# Side-chain swaps in a minibinder against a Roadblock/LAMTOR2 domain

The target is a Roadblock/LAMTOR2 domain-containing protein from the Terrabacteria group, and the sequence may cover just one domain.

Target sequence: MSIQELLEQLAGDEGVKAVALVGEDGFVIESVSKEGAADLDFVGGAATSAMASSRALADHLKKGEVEEVMVEFDEGPMLLEPIQASGTTYSLVLLLAGAQNLGRVRFQLKKVRARLQEALA

Starting binder, 65 residues: SEEEQRKYLSIFSPLIEALGLKVERIEVEFIPGKGNESSILKVTLYLEDGSLRTWTYLPPDPNNQ

A model of the two together, with the target as the first chain:
Amino acid sequence: MSIQELLEQLAGDEGVKAVALVGEDGFVIESVSKEGAADLDFVGGAATSAMASSRALADHLKKGEVEEVMVEFDEGPMLLEPIQASGTTYSLVLLLAGAQNLGRVRFQLKKVRARLQEALA
Amino acid sequence: SEEEQRKYLSIFSPLIEALGLKVERIEVEFIPGKGNESSILKVTLYLEDGSLRTWTYLPPDPNNQ
């Protein structure tokens, strides 16, 4: 499956408003957005900064590597997961309608992650 | 403590700047998982306008315990 098709699979969940794959530099590589969701350039920069801060916090507290970051906004959470592929770390970003969808979304992420890593290899 | 506050502000400076926030204070809380629930690190940013921003970070399960 292509990267775009994998993102579309994640966005197929009703609780997902947007999905973006973000590079190490904060630029959006691929995205799927429903109903004119958030400014994707802002999302890329915010996701990169949130991941960097979360890693620094984990290092400071000696809690290991970051597996997932969730940022709560008034309009719903933004969920971030690192994707390691071919020596590059990408950020997979999901904008959610609400926290009630987290369990199902996390289950879908487990299914899609390996395919994304293969597509990015 | 004031020393911890300075460290947290430094750690979160990239995010604070990216979001254009005016942060007064940062609280970090480790919430251990109960039963089947994962442990989380909860970060609360107290903004100068009195509002809050919260996010959570899910570290890896450190050793199944």

The site comprises a helical stretch of the target (F42 to L61), a loop (K63 to V66) and a strand (E67 to F73). All structures and binding effects described here come from computation, not experiment. Each candidate swaps binder residues in the incumbent, the best design so far, and is compared with it.

## The binder's helix and sheet

The starting design has no reliably modelled placement on the target, so its residues have no assignable contacts. The first candidate, F30Y, adds a hydroxyl to a ring in strand 1. It is predicted to perform on par with the incumbent. Its placement remains uncertain, and the swap is not kept.

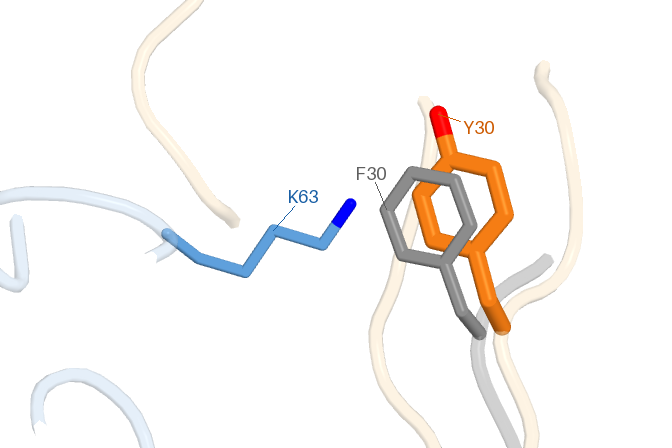
F30Y near target K63, with the old side chain in gray, the new one in orange and the target in blue. In every panel, a dashed line is a polar contact in that particular model; a bond that most other predictions lack is treated as absent in the text.

L15K/V28I/P60L alters the helix, strand 1 and a loop. Its predicted effect on binding is negative. With no dependable complex, the cause cannot be traced.

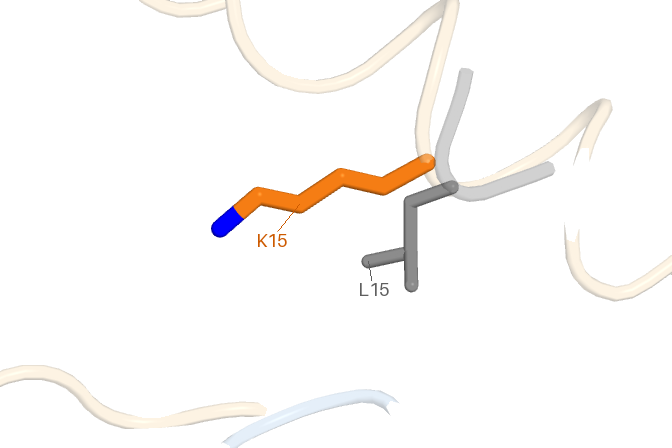
L15K, with the old binder laid onto the new pose and no target residue near enough to draw.

T56S/Y57D/L58Q makes strand 3 more polar. The computed outcome is a loss in target engagement. Removing nonpolar surface may hurt, but the pose is too uncertain to tell.

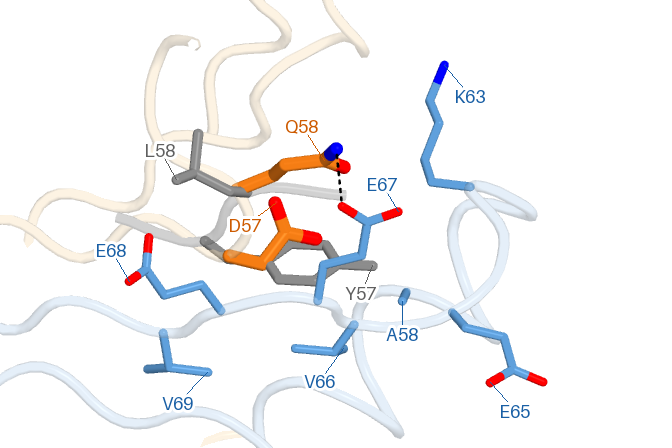
Y57D/L58Q near target A58, K63 and E65 to V69.

L15N replaces a helix leucine with a polar amide. This variant is predicted to be a weaker binder. It too lacks a trustworthy pose, although asparagine is generally a poor helix former.

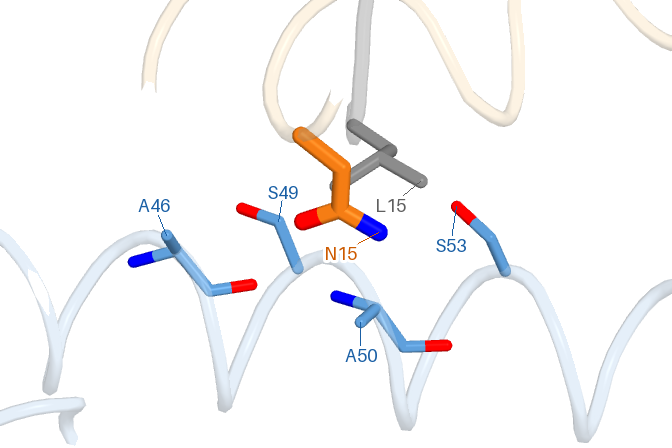
L15N near target A46, S49, A50 and S53.

A18M/L41T/W55F changes the helix and strands 2 and 3. In silico, it should not appreciably alter affinity. Placement is still unresolved, and the starting design remains the incumbent.

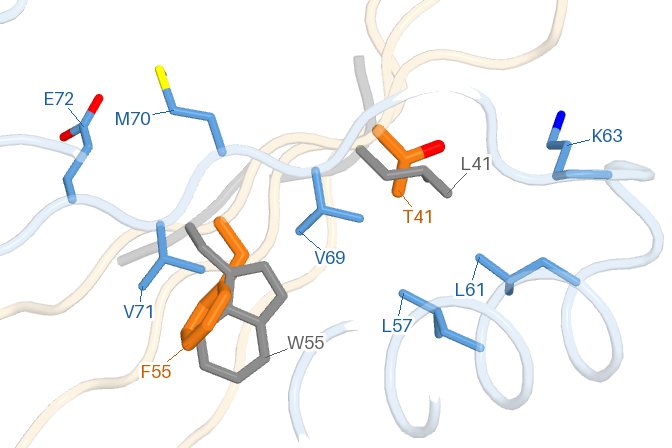
W55F/L41T near target L57, L61, K63 and V69 to E72.

## Strand 3 and the target's strand

R53L/W55I replaces a charged side chain and a bulky ring, neither with defined contacts, by aliphatic residues. The variant is predicted to perform far better and becomes the incumbent. A credible complex now emerges, with binder L53 against target V71 and F73, and binder I55 against target V71. Both side chains plausibly suit this nonpolar patch, though their contributions cannot be separated.

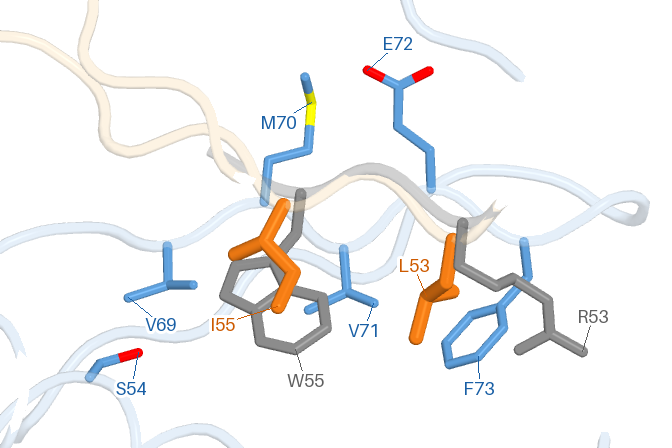
W55I/R53L beside target S54 and V69 to F73.

Y57I removes a tyrosine that hydrogen-bonds to target S54 and contacts target S54, L57 and V69. The modelled effect on binding is strongly positive, and the swap is kept. The isoleucine rests against target S54 and V66. In the binder's helix, I11 now meets target S53, L19 reaches target F73, and a backbone hydrogen bond between L15 and target S53 gives way to one between P14 and target S49. A compact, β-branched side chain probably lets the binder seat better, outweighing the tyrosine's hydrogen bond.

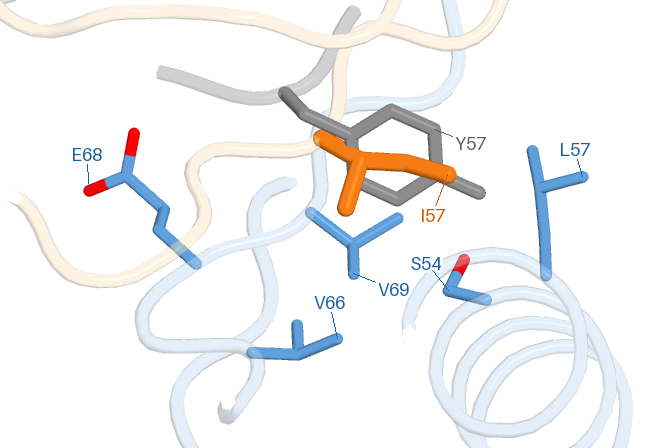
Y57I among target S54, L57, V66, E68 and V69.

T44I/I57Y changes a strand 2 residue with no lasting target contact and restores tyrosine where isoleucine touches target S54 and V66. The predicted outcome for engagement is a loss. The ring regains its former partners and binder L58 reaches target L102 and R106, but binder I11 and P14 lose the interactions they had just acquired. This largely reverses the previous change, suggesting that the tyrosine is responsible, although T44I is not tested alone.

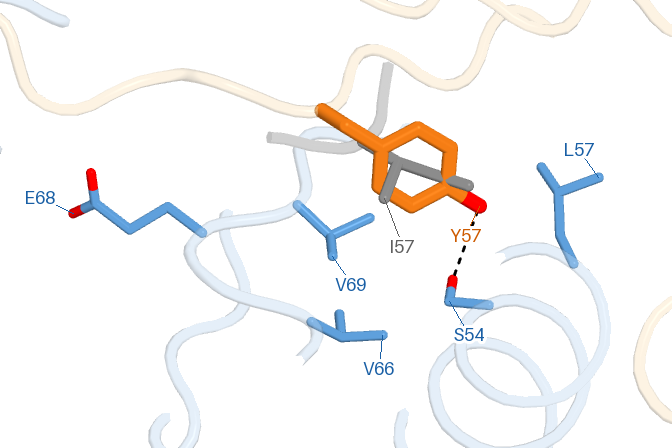
I57Y among target S54, L57, V66, E68 and V69.

I57E/L58H replaces the same isoleucine and its neighbor, a leucine that touches target E68 and forms backbone hydrogen bonds with target E67 and E68. The candidate is expected to bind more weakly. Histidine preserves the leucine's interactions, but glutamate loses target V66, and binder T56, P59 and P60 also shed contacts. A carboxylate is probably ill suited to this partly nonpolar recess.

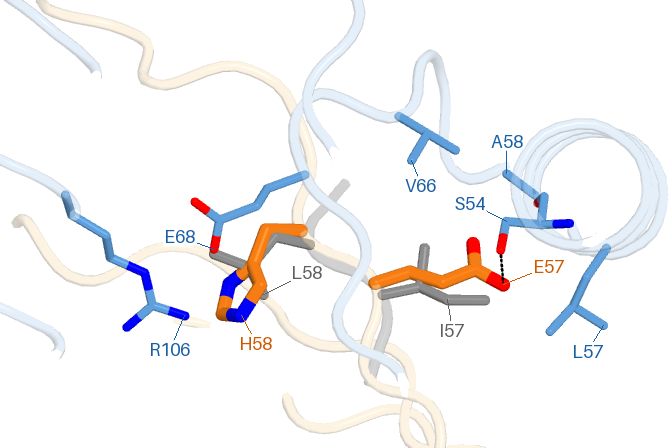
L58H/I57E near target S54, L57, V66, E68 and R106.

## The target's helical face and adjoining strand

F12I removes a ring in the binder's helix that lies against target S53 and L57. In silico, it should lower affinity. Isoleucine retains only target S53, and although binder Y8 gains target L61, binder I11 and P14 lose their hold on target S53 and S49. The ring's reach apparently helps position the helix.

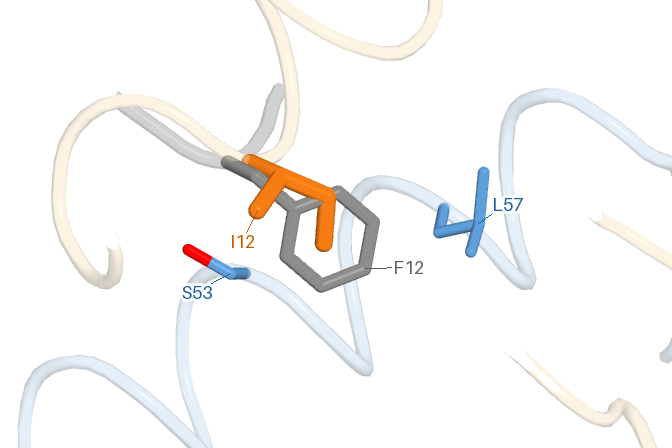
F12I beside target S53 and L57.

V43T/I57R alters a strand 2 valine that only grazes target L57, together with the isoleucine contacting target S54 and V66. The variant is predicted to perform far worse. Threonine remains marginal to the interface, while arginine keeps target V66, leaves S54 and hydrogen-bonds to the target backbone at K63 and E65. Binder P14, L19 and L41 lose interactions as L58 gains others. The long, charged side chain may displace the binder, but a polar residue at 43 could also contribute.

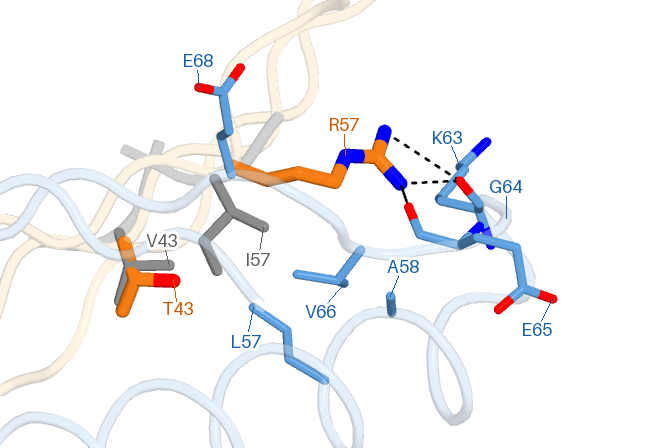
I57R/V43T near target L57, A58, K63 to V66 and E68.

F12T/L58Y replaces the ring against target S53 and L57, and the leucine paired with target E67 and E68. Its computed effect on binding is negative. Tyrosine maintains the pairing and adds a hydrogen bond to target R106, but threonine only brushes target S53, and binder I11, L41 and P60 lose contacts. As with F12I, shrinking residue 12 is the likely cost.

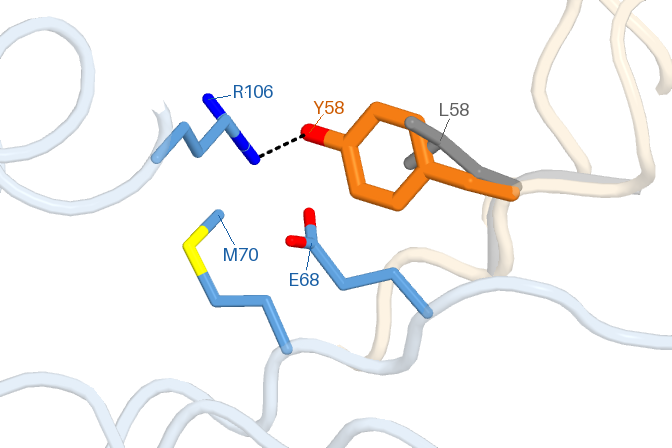
L58Y near target E68, M70 and R106.

## Around target E72, the loop and L57

T54I changes a strand 3 residue that touches target E72 and pairs with its backbone. The predicted outcome is essentially no change, and the incumbent stays. Isoleucine makes the same contacts, consistent with a position that acts mainly through its backbone.

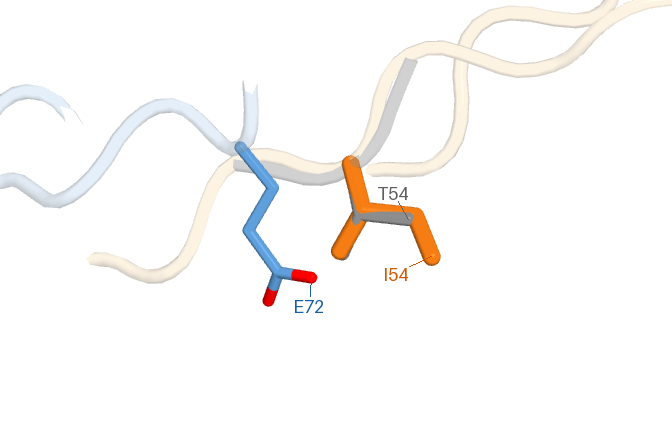
T54I beside target E72.

F30Y/T56R/P59V replaces a phenylalanine and a proline that both touch target K63, and a threonine that lies against target M70 and pairs with its backbone. The candidate is predicted to be a stronger binder, and all three swaps are carried forward. Binder Y30 and V59 still meet target K63. Binder R56 keeps the backbone pairing and trades the side-chain contact with M70 for a salt bridge to target E72, while binder S38 gains a hydrogen bond to target E67. Charge complementarity is an attractive explanation, but no candidate isolates T56R, and F30Y was tested alone only in the unplaced starting design.

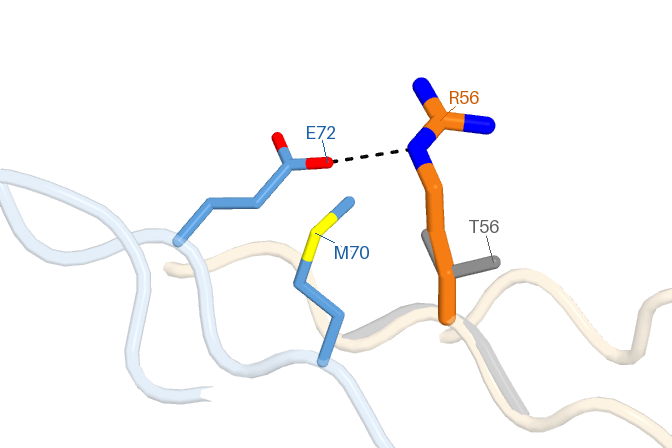
T56R beside target M70 and E72.

V43R lengthens and charges the valine at the fringe of target L57. In silico, it should lower affinity sharply. Arginine actually makes fuller contact with that leucine, so the contacts do not explain the loss. Burying a charge or disturbing the binder's fold are possible causes.

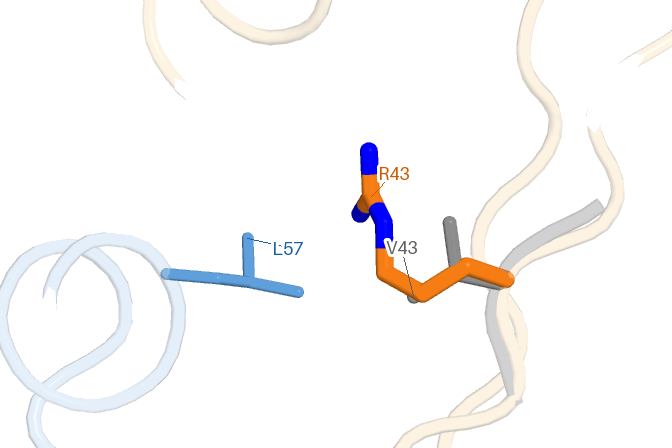
V43R beside target L57.

P14A/I55A/I57F changes the proline that touches and hydrogen-bonds to target S49, the isoleucine on target V71, and the isoleucine on target S54 and V66. The variant is predicted to perform far worse. Binder A14 loses the hydrogen bond and scarcely reaches target S49, while A55 offers target V71 less surface. Binder F57 contacts target S54, L57 and V69, as tyrosine did. Any of the three swaps could contribute.

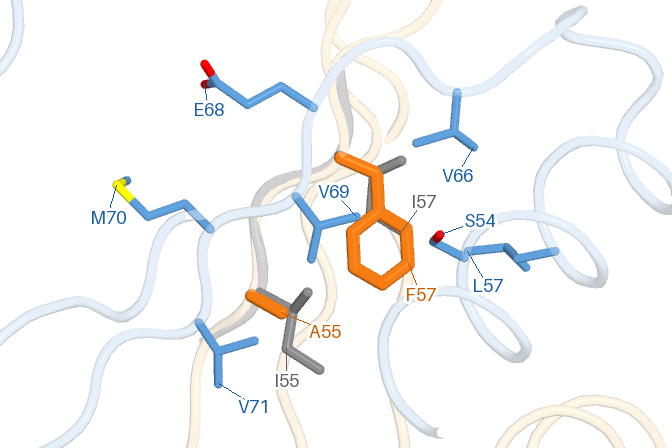
I57F/I55A near target S54, L57, V66 and E68 to V71.

L52S/T54I alters a strand 3 leucine with no persistent target contact and the threonine paired with target E72. Its modelled effect on binding is neutral, and neither swap is kept. Serine likewise stays clear of the target and isoleucine preserves the pairing, suggesting that both positions are tolerant.

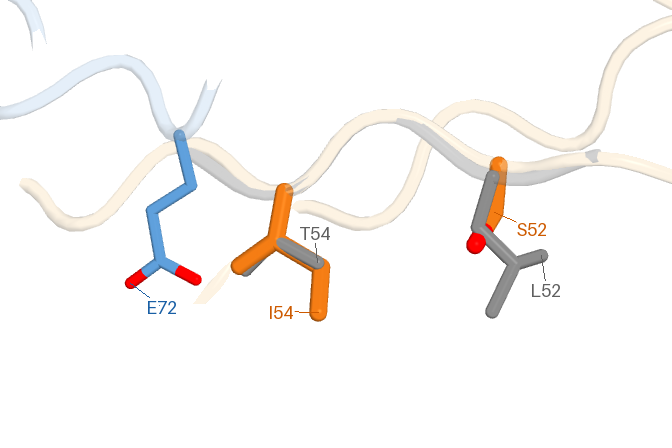
T54I/L52S near target E72.

## The complete interface

The best design carries F30Y/R53L/W55I/T56R/Y57I/P59V. It is predicted to bind far better than the starting design, with a confidently modelled interface.

Final sequence: SEEEQRKYLSIFSPLIEALGLKVERIEVEYIPGKGNESSILKVTLYLEDGSLLTIRILVPDPNNQ

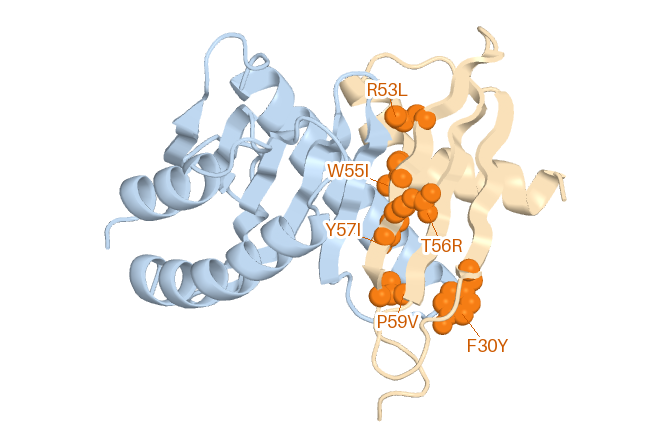
The final complex, with the target in pale blue, the binder in pale orange and side chains that differ from the start as orange spheres.

The predictions favor a binder strand that pairs with the target's strand, using the backbone of positions 54, 56 and 58 against target E72, M70 and E67/E68. The intervening side chains are best aliphatic: leucine at 53 and isoleucine at 55 over the target's V71/F73 patch and, most clearly, isoleucine at 57 against target S54 and V66. Arginine at 56 complements target E72, though its individual benefit is unproven, while 52 and 54 tolerate the swaps tried.

On the target's helical face, the models favor phenylalanine at binder position 12, with binder I11, P14, L15, L19 and L41 supplying further nonpolar contact. They disfavor smaller residues at 12, arginine at 43, and aromatic or charged residues at 57, even where these offer extra hydrogen bonds.